Target, an acylphosphatase from Gammaproteobacteria: MQKKAINCIVSGRVQGVGFRMSTSQQCKLLGLKGWVRNLDNGNVEVYVCGDQNLLIQIHKWLLHGPSLAKVINVECVNTDYQEYEDFSIR

Starting binder, a nanobody: EVQLVESGGGLVQPGGSLRLSCAASGGDANMKNAGWFRQAPGKEREFVAAISTGIGLTAYADSVKGRFTISADNSKNTAYLQMNSLKPEDTAVYYCAKKRKGEFADWGQGTLVTVSS

The two are predicted to dock like this:
Amino acid sequence: MQKKAINCIVSGRVQGVGFRMSTSQQCKLLGLKGWVRNLDNGNVEVYVCGDQNLLIQIHKWLLHGPSLAKVINVECVNTDYQEYEDFSIR
Amino acid sequence: EVQLVESGGGLVQPGGSLRLSCAASGGDANMKNAGWFRQAPGKEREFVAAISTGIGLTAYADSVKGRFTISADNSKNTAYLQMNSLKPEDTAVYYCAKKRKGEFADWGQGTLVTVSS
């Protein structure tokens, strides 16, 4: 089982729509660790680590987000794996 | 120490259905946070479905959405995968998994599903 990490920047109408909470719920459901936060420019940043197949699943989910969100773009890059005990909202 | 035992695999024609079961026993045997994965010969293991009964959510791989349904019966410590409209591409060994410390860490030995005419 190969563990990897991605960092994603999500743009659109993505703050104030339950995006951070929904991302946390999806990551916990999939067994992924990391964090999500709002950025000052209105975007959402997600760092997520775990099994590569599950990272593909969360990436696909981020393209749509929760029902109230309007995601315009998701830019993900591979990044260094860091060990986390849980998934947190920052 | 928890043990997971899958059952319900077999040979089925395309378009058919199978129901897989995963019974947990020993240790902390609840199936509140369960998943199904599969591995075809010569391929990497891939995600199929996950369920969390505590938060009431499910997730599915795109390749199985609308055809497969994950469920759990906590009174029996058992998770299920209902597989409908089976295709040859679904041929694989299916593994159930249970979370430990938030990650899928406890695994069964697998049950073979073959979809062939």
């Amino acid at each position: 089982m190969q563990k990897k990490a991605i960092n994603c920047i999500v743009s659109g109408r993505v703050q104030g729509v339950g995006f951070r909470m929904s991302t946390s719920q999806q990551c916990k459901l999939l067994g992924l660790k990391g964090w999500v936060r709002n950025l000052d420019n209105g975007n959402v940043e997600v760092y997520v680590c775990g099994d590569q197949n599950l990272l593909i699943q969360i990436h696909k989910w981020l393209l749509h987000g929760p029902s109230l969100a309007k995601v315009i773009n998701v830019e993900c890059v591979n990044t260094d794996y860091q060990e986390y005990e849980d998934f947190s909202i920052r | 120490e928890v043990q997971l035992v899958e059952s319900g695999g077999g040979l089925v024609q395309p378009g058919g259905s199978l129901r897989l079961s995963c019974a947990a026993s020993g240790g902390d045997a609840n199936m509140k946070n369960a998943g199904w994965f599969r591995q075809a010969p010569g391929k990497e293991r891939e995600f199929v479905a996950a369920i969390s009964t505590g938060i009431g959510l499910t997730a599915y791989a795109d390749s199985v959405k609308g055809r497969f349904t994950i469920s759990a019966d906590n009174s029996k410590n058992t998770a299920y995968l209902q597989m409908n409209s089976l295709k040859p591409e679904d041929t694989a060994v299916y593994y159930c998994a249970k979370k430990r410390k938030g990650e899928f860490a406890d695994w069964g030995q697998g049950t073979l599903v073959t979809v062939s005419s």

The site combines a largely hydrophobic helical patch around the target's Leu29, Leu30 and Leu54 with loops bearing charged residues such as Lys3 and Lys33. The nanobody meets it with its framework, CDR2 and CDR3. Numbering runs sequentially along each chain and follows no antibody scheme.

All structures and binding effects here are computed, and none has been tested experimentally. Each mutant is built from, and compared with, the baseline, meaning the best design so far.

## Mutant 1: E103P

Glu103 in CDR3 forms salt bridges with the target's Lys3 and Lys33, though it also lies near the like-charged Glu83. Would you expect E103P to loosen the binder's hold?

Yes, the predicted hold loosens. Proline only grazes the target's Gly31 and Lys33, and binder Lys101 loses its backbone hydrogen bond to Lys33. Removing the charge probably hurts, and proline may also distort the loop.

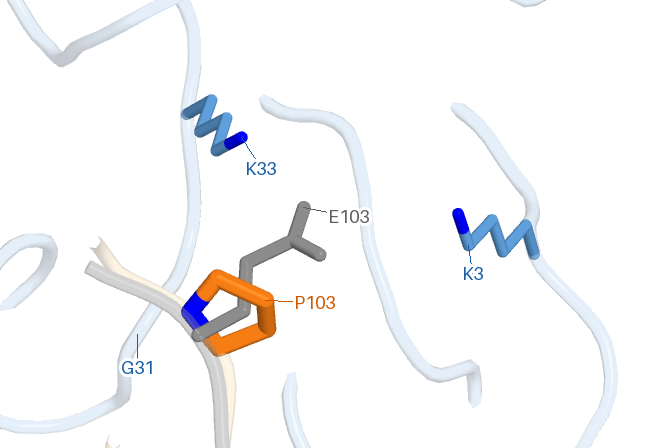
E103P, with the old side chain gray, the new one orange, and target Lys3, Gly31 and Lys33 blue. Here and below, any dashes link polar atoms that lie close in one sampled model; the text counts only contacts that most of the models share.

## Mutant 2: I55T+G102K

Ile55 in CDR2 just brushes target Gln25, and Gly102 in CDR3 brushes target Gly31 and Lys33. Can you tell whether I55T+G102K damages the interface?

No damage is predicted: binding likely benefits, and this becomes the baseline. Thr55 makes no lasting contact, while Lys102 rests against target Asp86 and forms a salt bridge with it. That charge pair is a plausible cause, but neither replacement is tested alone.

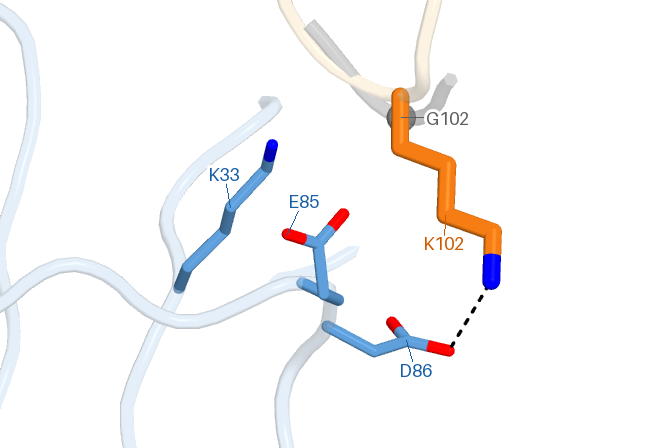
G102K beside target Lys33, Glu85 and Asp86.

## Mutant 3: L57P+F104W

Leu57 in CDR2 lies against target Gln25, and Phe104 in CDR3 against target Leu30 and Leu54. You need a binder at least as good as the baseline. Does L57P+F104W clear that bar?

No, it is predicted to fall far short. Pro57 touches the target's Gln25 and Leu29. Trp104 keeps Leu30 and hydrogen-bonds to its backbone but loses Leu54, and a backbone hydrogen bond between binder Arg45 and target Asn53 disappears. Proline's rigidity, tryptophan's bulk or both could be responsible.

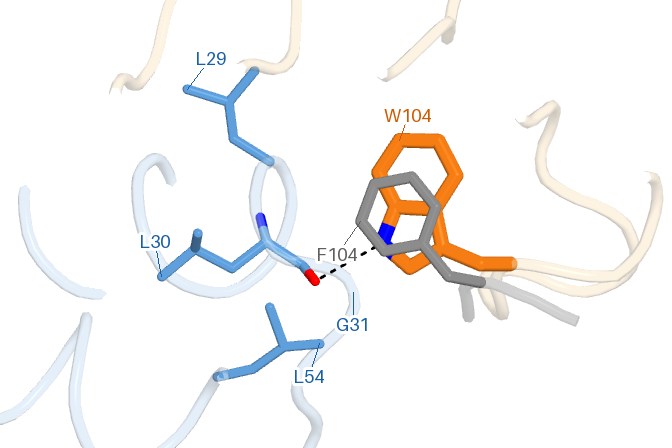
F104W among target Leu29, Leu30, Gly31 and Leu54.

## Mutant 4: A59F

Ala59 in CDR2 touches only target Leu29. Should A59F be considered a gain-of-binding variant?

Yes, it gains predicted binding and becomes the baseline. The ring reaches the target's Gln26, Leu29, Leu30, Gln57 and Trp61, apparently covering a largely nonpolar surface that alanine leaves open. Backbone hydrogen bonds shift too: binder Phe47 replaces Arg45 as the partner of target Asn53, and binder Tyr60 loses its bond to target Gln57.

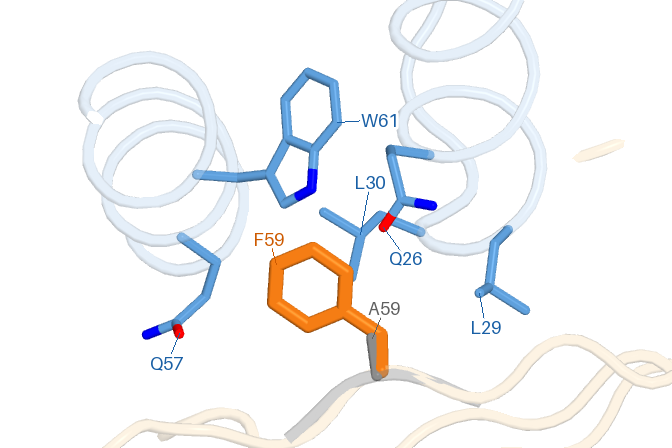
A59F among target Gln26, Leu29, Leu30, Gln57 and Trp61.

## Mutant 5: I51L+K102R

Ile51 in CDR2 has only a glancing contact with target Leu29, while Lys102 pairs with target Asp86. Would you expect I51L+K102R to weaken the grip?

Yes, the predicted grip is much weaker, and the binder has no reliable placement. Both replacements preserve the general chemistry, so side-chain shape may matter at one position or both. Their effects cannot be separated.

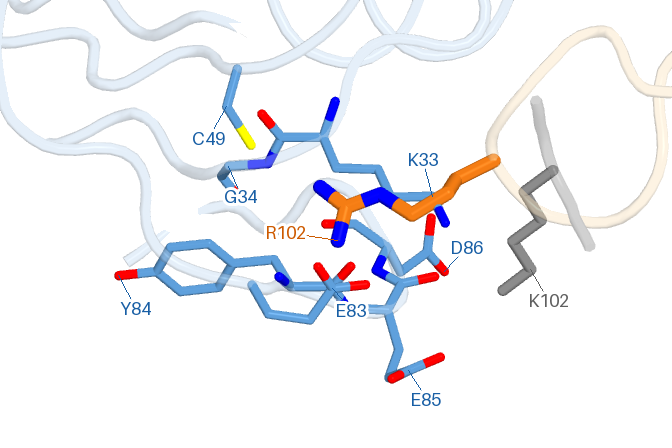
K102R laid onto the baseline's pose, near target Lys33, Glu83, Glu85 and Asp86.

## Mutant 6: F104I

In the current baseline, binder Phe104 rests on target Leu30. Does F104I harm the interface?

Yes, binding is expected to suffer badly, and no convincing complex emerges. Isoleucine is also hydrophobic, but its shorter, branched shape probably cannot stand in for a flat ring.

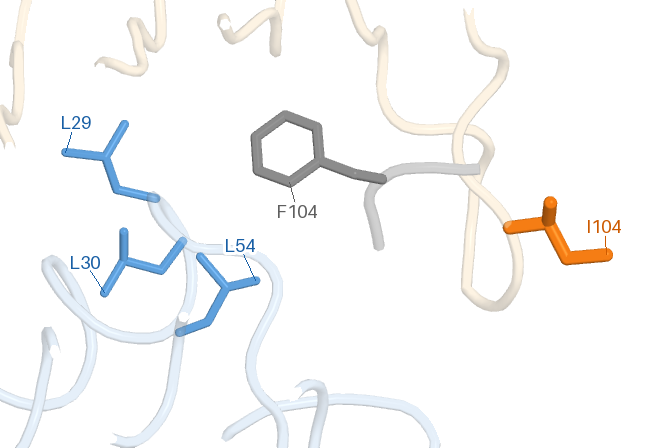
F104I laid onto the baseline's pose, with target Leu29, Leu30 and Leu54.

## Mutant 7: S52N+K101R

Ser52 in CDR2 skims target Leu29, and Lys101 in CDR3 makes a backbone hydrogen bond with target Lys33. Is S52N+K101R at least as good as the baseline?

Yes, it roughly matches it in predicted binding, so the baseline stays. Asn52 skims the same leucine and Arg101 keeps the bond. Neither side chain seems to do much at the interface, which may explain the tolerance.

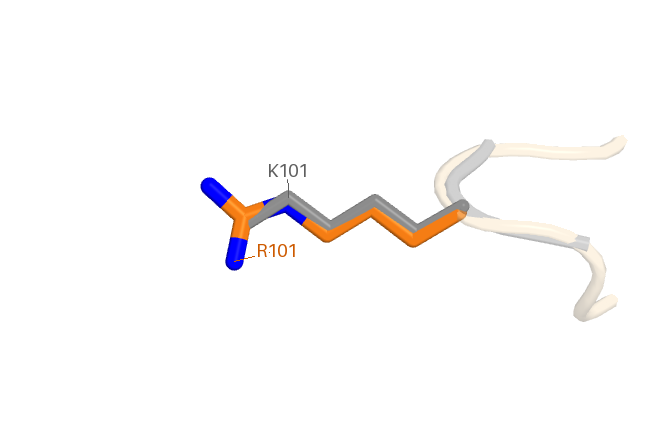
K101R, with no target residue close enough to be drawn.

## Mutant 8: L57R

Binder Leu57 leans on target Gln25. Does L57R count as a gain of binding?

No, the prediction is a large loss, with no trustworthy binding arrangement. A long, charged side chain may be hard to accommodate against this uncharged part of the helix.

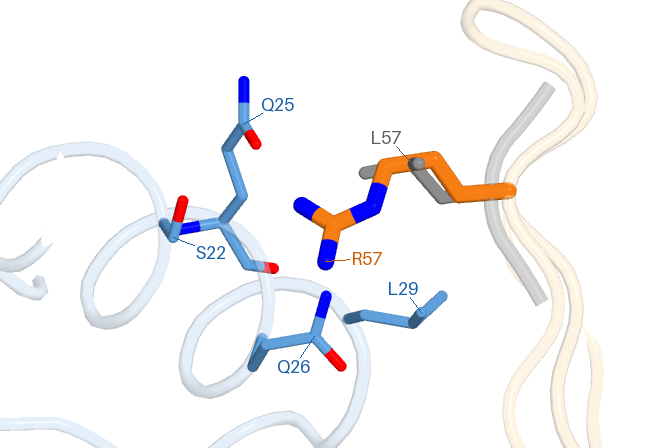
L57R laid onto the baseline's pose, with target Ser22, Gln25, Gln26 and Leu29.

## Mutant 9: F59H

Binder Phe59 covers the target patch that includes Leu29, Leu30 and Trp61. Would you expect F59H to loosen the hold?

Yes, the modeled hold loosens greatly, and the binder's position becomes uncertain. Histidine keeps a ring, but a smaller, polar one, whose nitrogens are probably costly to bury against leucines.

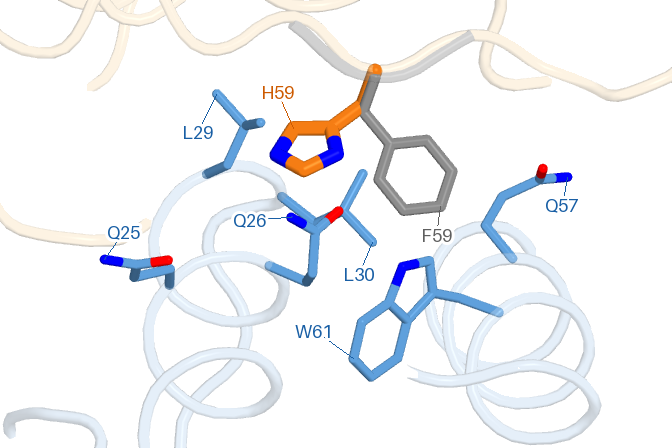
F59H laid onto the baseline's pose, with target Gln26, Leu29, Leu30, Gln57 and Trp61.

## Mutant 10: S52F+F104R

Binder Ser52 lightly touches target Leu29, and binder Phe104 sits against target Leu30. Can you tell whether S52F+F104R damages the interface?

Yes, severe damage is predicted, leaving no dependable model of the complex. Phe52 may crowd the helix, and Arg104 would bring a charge to a hydrophobic contact. Either could be enough.

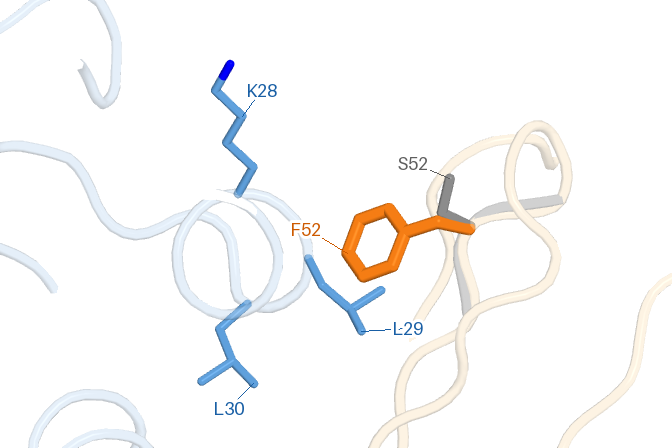
S52F laid onto the baseline's pose, with target Lys28, Leu29 and Leu30.

## Mutant 11: F104Y

F104Y adds a hydroxyl to the binder ring that contacts target Leu30. If you need to match the baseline, will this mutant do?

No, its predicted binding falls short. Tyr104 hydrogen-bonds to the backbone of target Leu29 and lies against Leu54 instead of Leu30. The hydroxyl seems to reposition the ring, and the new bond apparently does not make up for the packing given up.

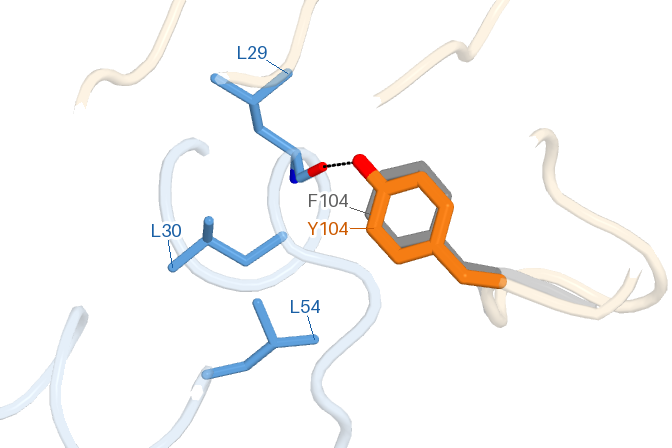
F104Y with target Leu29, Leu30 and Leu54.

## Mutant 12: K99T

Lys99 in CDR3 hydrogen-bonds to the backbone of target Lys28 and Leu29. Is K99T a gain-of-binding variant?

No, it is about neutral in the prediction, and the baseline stays. Thr99 has no consistent target contact. However, binder Asn33 now bonds to the backbone of target Lys28, and both it and binder Leu57 settle against target Leu29. These neighbors may compensate for the shorter side chain.

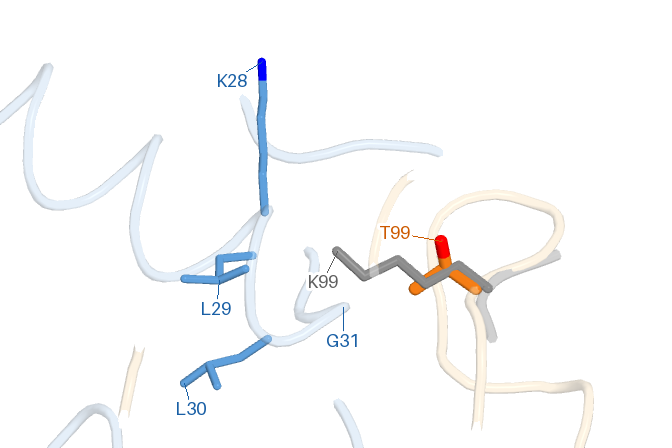
K99T near target Lys28, Leu29, Leu30 and Gly31.

## Mutant 13: I51V+K102Y

Binder Ile51 grazes target Leu29, and binder Lys102 forms the salt bridge with target Asp86. Would you expect I51V+K102Y to relax the binder's grip?

Yes, the computed grip weakens. Val51 still grazes Leu29. Tyr102 spreads over the target's Lys33, Glu85 and Asp86 but cannot form a salt bridge, and binder Lys101 loses its backbone bond to Lys33. The lost polar contacts may outweigh the broader packing, although valine could share the blame.

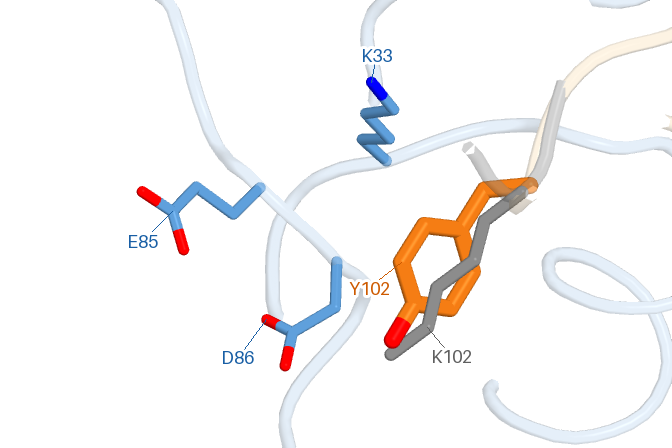
K102Y with target Lys33, Glu85 and Asp86.

## Mutant 14: I51P

Binder Ile51 makes little contact beyond brushing target Leu29. Does I51P hurt the interface?

Yes, predicted binding suffers heavily, and no credible docking remains. So faint a contact does not explain this. Proline lacks a backbone amide hydrogen and restricts the chain, so it may disrupt the strand leading into CDR2.

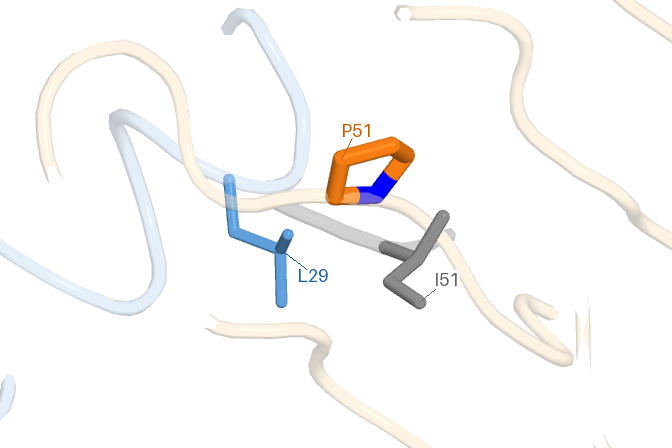
I51P laid onto the baseline's pose, near target Leu29.

## Mutant 15: E103S

In this baseline, binder Glu103 forms a salt bridge with target Lys3 and lies along target Lys33. Does E103S meet the baseline's standard?

No, it is predicted to miss by a wide margin. Ser103 makes only fleeting contact with the target's Gly31 and Lys33. Serine lacks proline's rigidity yet also loses ground, which points to glutamate's charge and reach as the useful features.

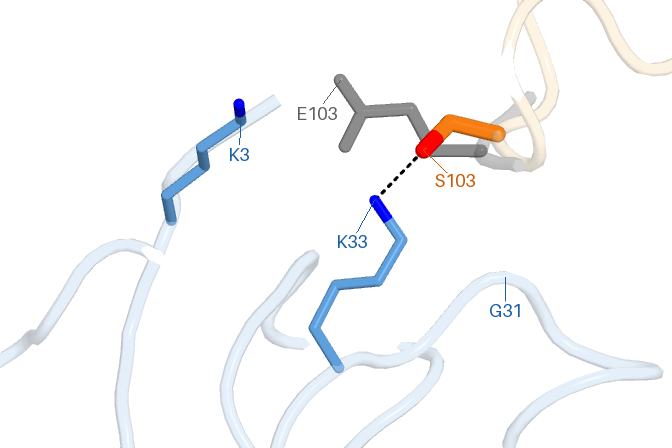
E103S with target Lys3, Gly31 and Lys33.

## Mutant 16: L57G

L57G removes the binder side chain that rests on target Gln25. Should it be considered a gain of binding?

No, it loses predicted binding. Gly57 scarcely reaches target Leu29, and binder Ala50 loses its own packing against that residue. Together with the arginine result, this suggests that a medium-sized nonpolar side chain helps seat CDR2 on the helix.

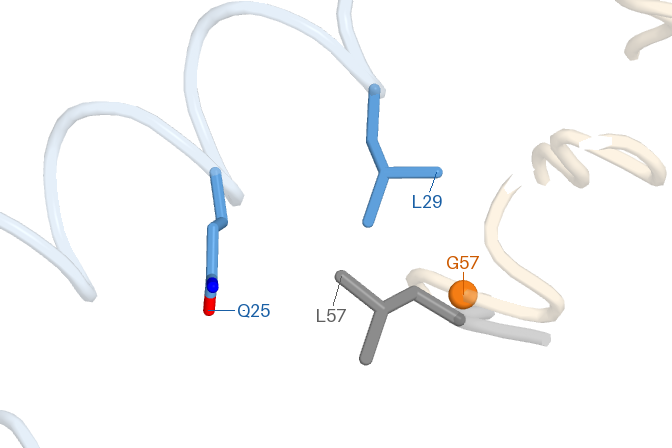
L57G with target Gln25 and Leu29.

## Mutant 17: E103Y

Binder Glu103 offers a carboxylate to target Lys3 while touching target Lys33. Would you expect E103Y to loosen the hold?

Yes, the predicted hold is far looser, with no well-defined bound position. Like proline and serine, tyrosine offers the lysines no negative charge, and its bulk may add crowding.

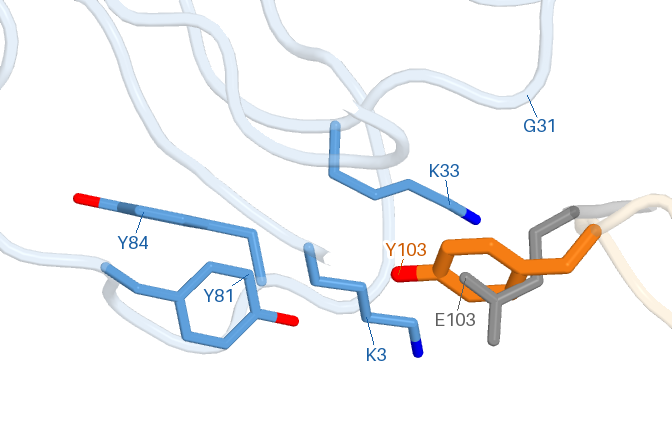
E103Y laid onto the baseline's pose, with target Lys3, Lys33, Tyr81 and Tyr84.

## Mutant 18: K99Q

Binder Lys99 donates hydrogen bonds to the target backbone at Lys28 and Leu29. Can you tell whether K99Q damages the interface?

No, binding is predicted to improve, and this becomes the baseline. Gln99 makes the same bonds, so the contacts alone do not explain the gain. Glutamine may benefit from keeping them while shedding a positive charge near the target's lysines, whereas threonine gives up both charge and bonds.

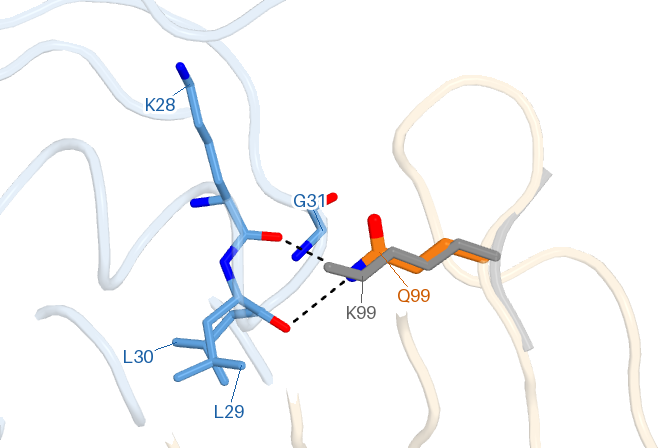
K99Q with target Lys28, Leu29, Leu30 and Gly31.

## Mutant 19: F59I

Binder Phe59 spans the target's Gln26, Leu29, Leu30, Gln57 and Trp61. You want something no worse than the baseline. Does F59I qualify?

No, it falls short in the prediction. Ile59 keeps the two leucines but loses Gln26, Gln57 and Trp61. Considered alongside alanine and histidine, it suggests that this patch needs both breadth and nonpolar character.

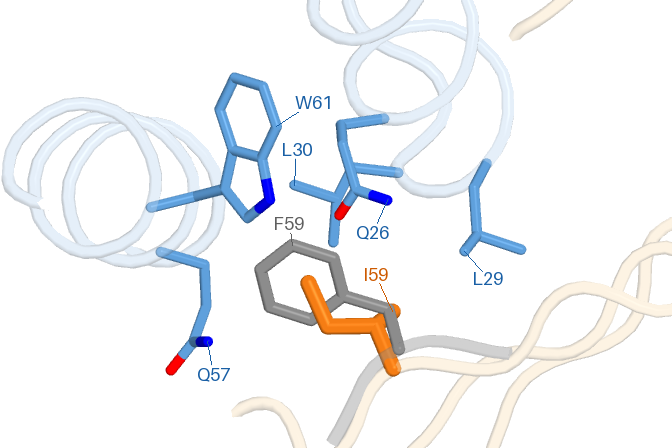
F59I with target Gln26, Leu29, Leu30, Gln57 and Trp61.

## What the target wants

The best design carries I55T+A59F+K99Q+G102K and is predicted to bind far better than the start, with a confidently modeled interface.

Final sequence: EVQLVESGGGLVQPGGSLRLSCAASGGDANMKNAGWFRQAPGKEREFVAAISTGTGLTFYADSVKGRFTISADNSKNTAYLQMNSLKPEDTAVYYCAKQRKKEFADWGQGTLVTVSS

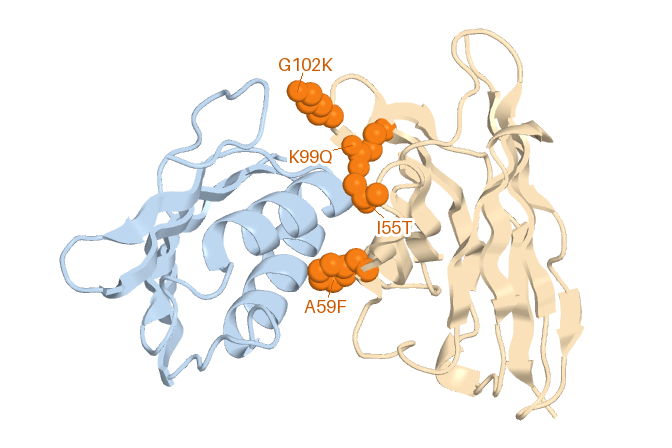
The final complex, with the target pale blue, the binder pale orange, and side chains that differ from the start as orange spheres.

The predictions favor nonpolar cover for the target's helices. Phenylalanine does best at binder position 59, over Leu29, Leu30 and Trp61, and at 104, against Leu30. Leucine suits binder position 57, beside target Gln25. The binder's Phe37, Phe47 and Ala50 complete this surface, though none is varied.

Around that core, the predictions favor matched polar partners: glutamate at binder position 103 for target Lys3 and Lys33, and glutamine at 99 for the backbone of target Lys28 and Leu29. Lysine at 102 pairs with target Asp86, although its contribution is never isolated.

They disfavor removing the charge at binder position 103, using polar rings or isoleucine at 59 or 104, placing arginine or glycine at 57, and introducing proline at 51. On this target, an added hydrogen bond is no assurance of better predicted binding when it displaces existing hydrophobic packing.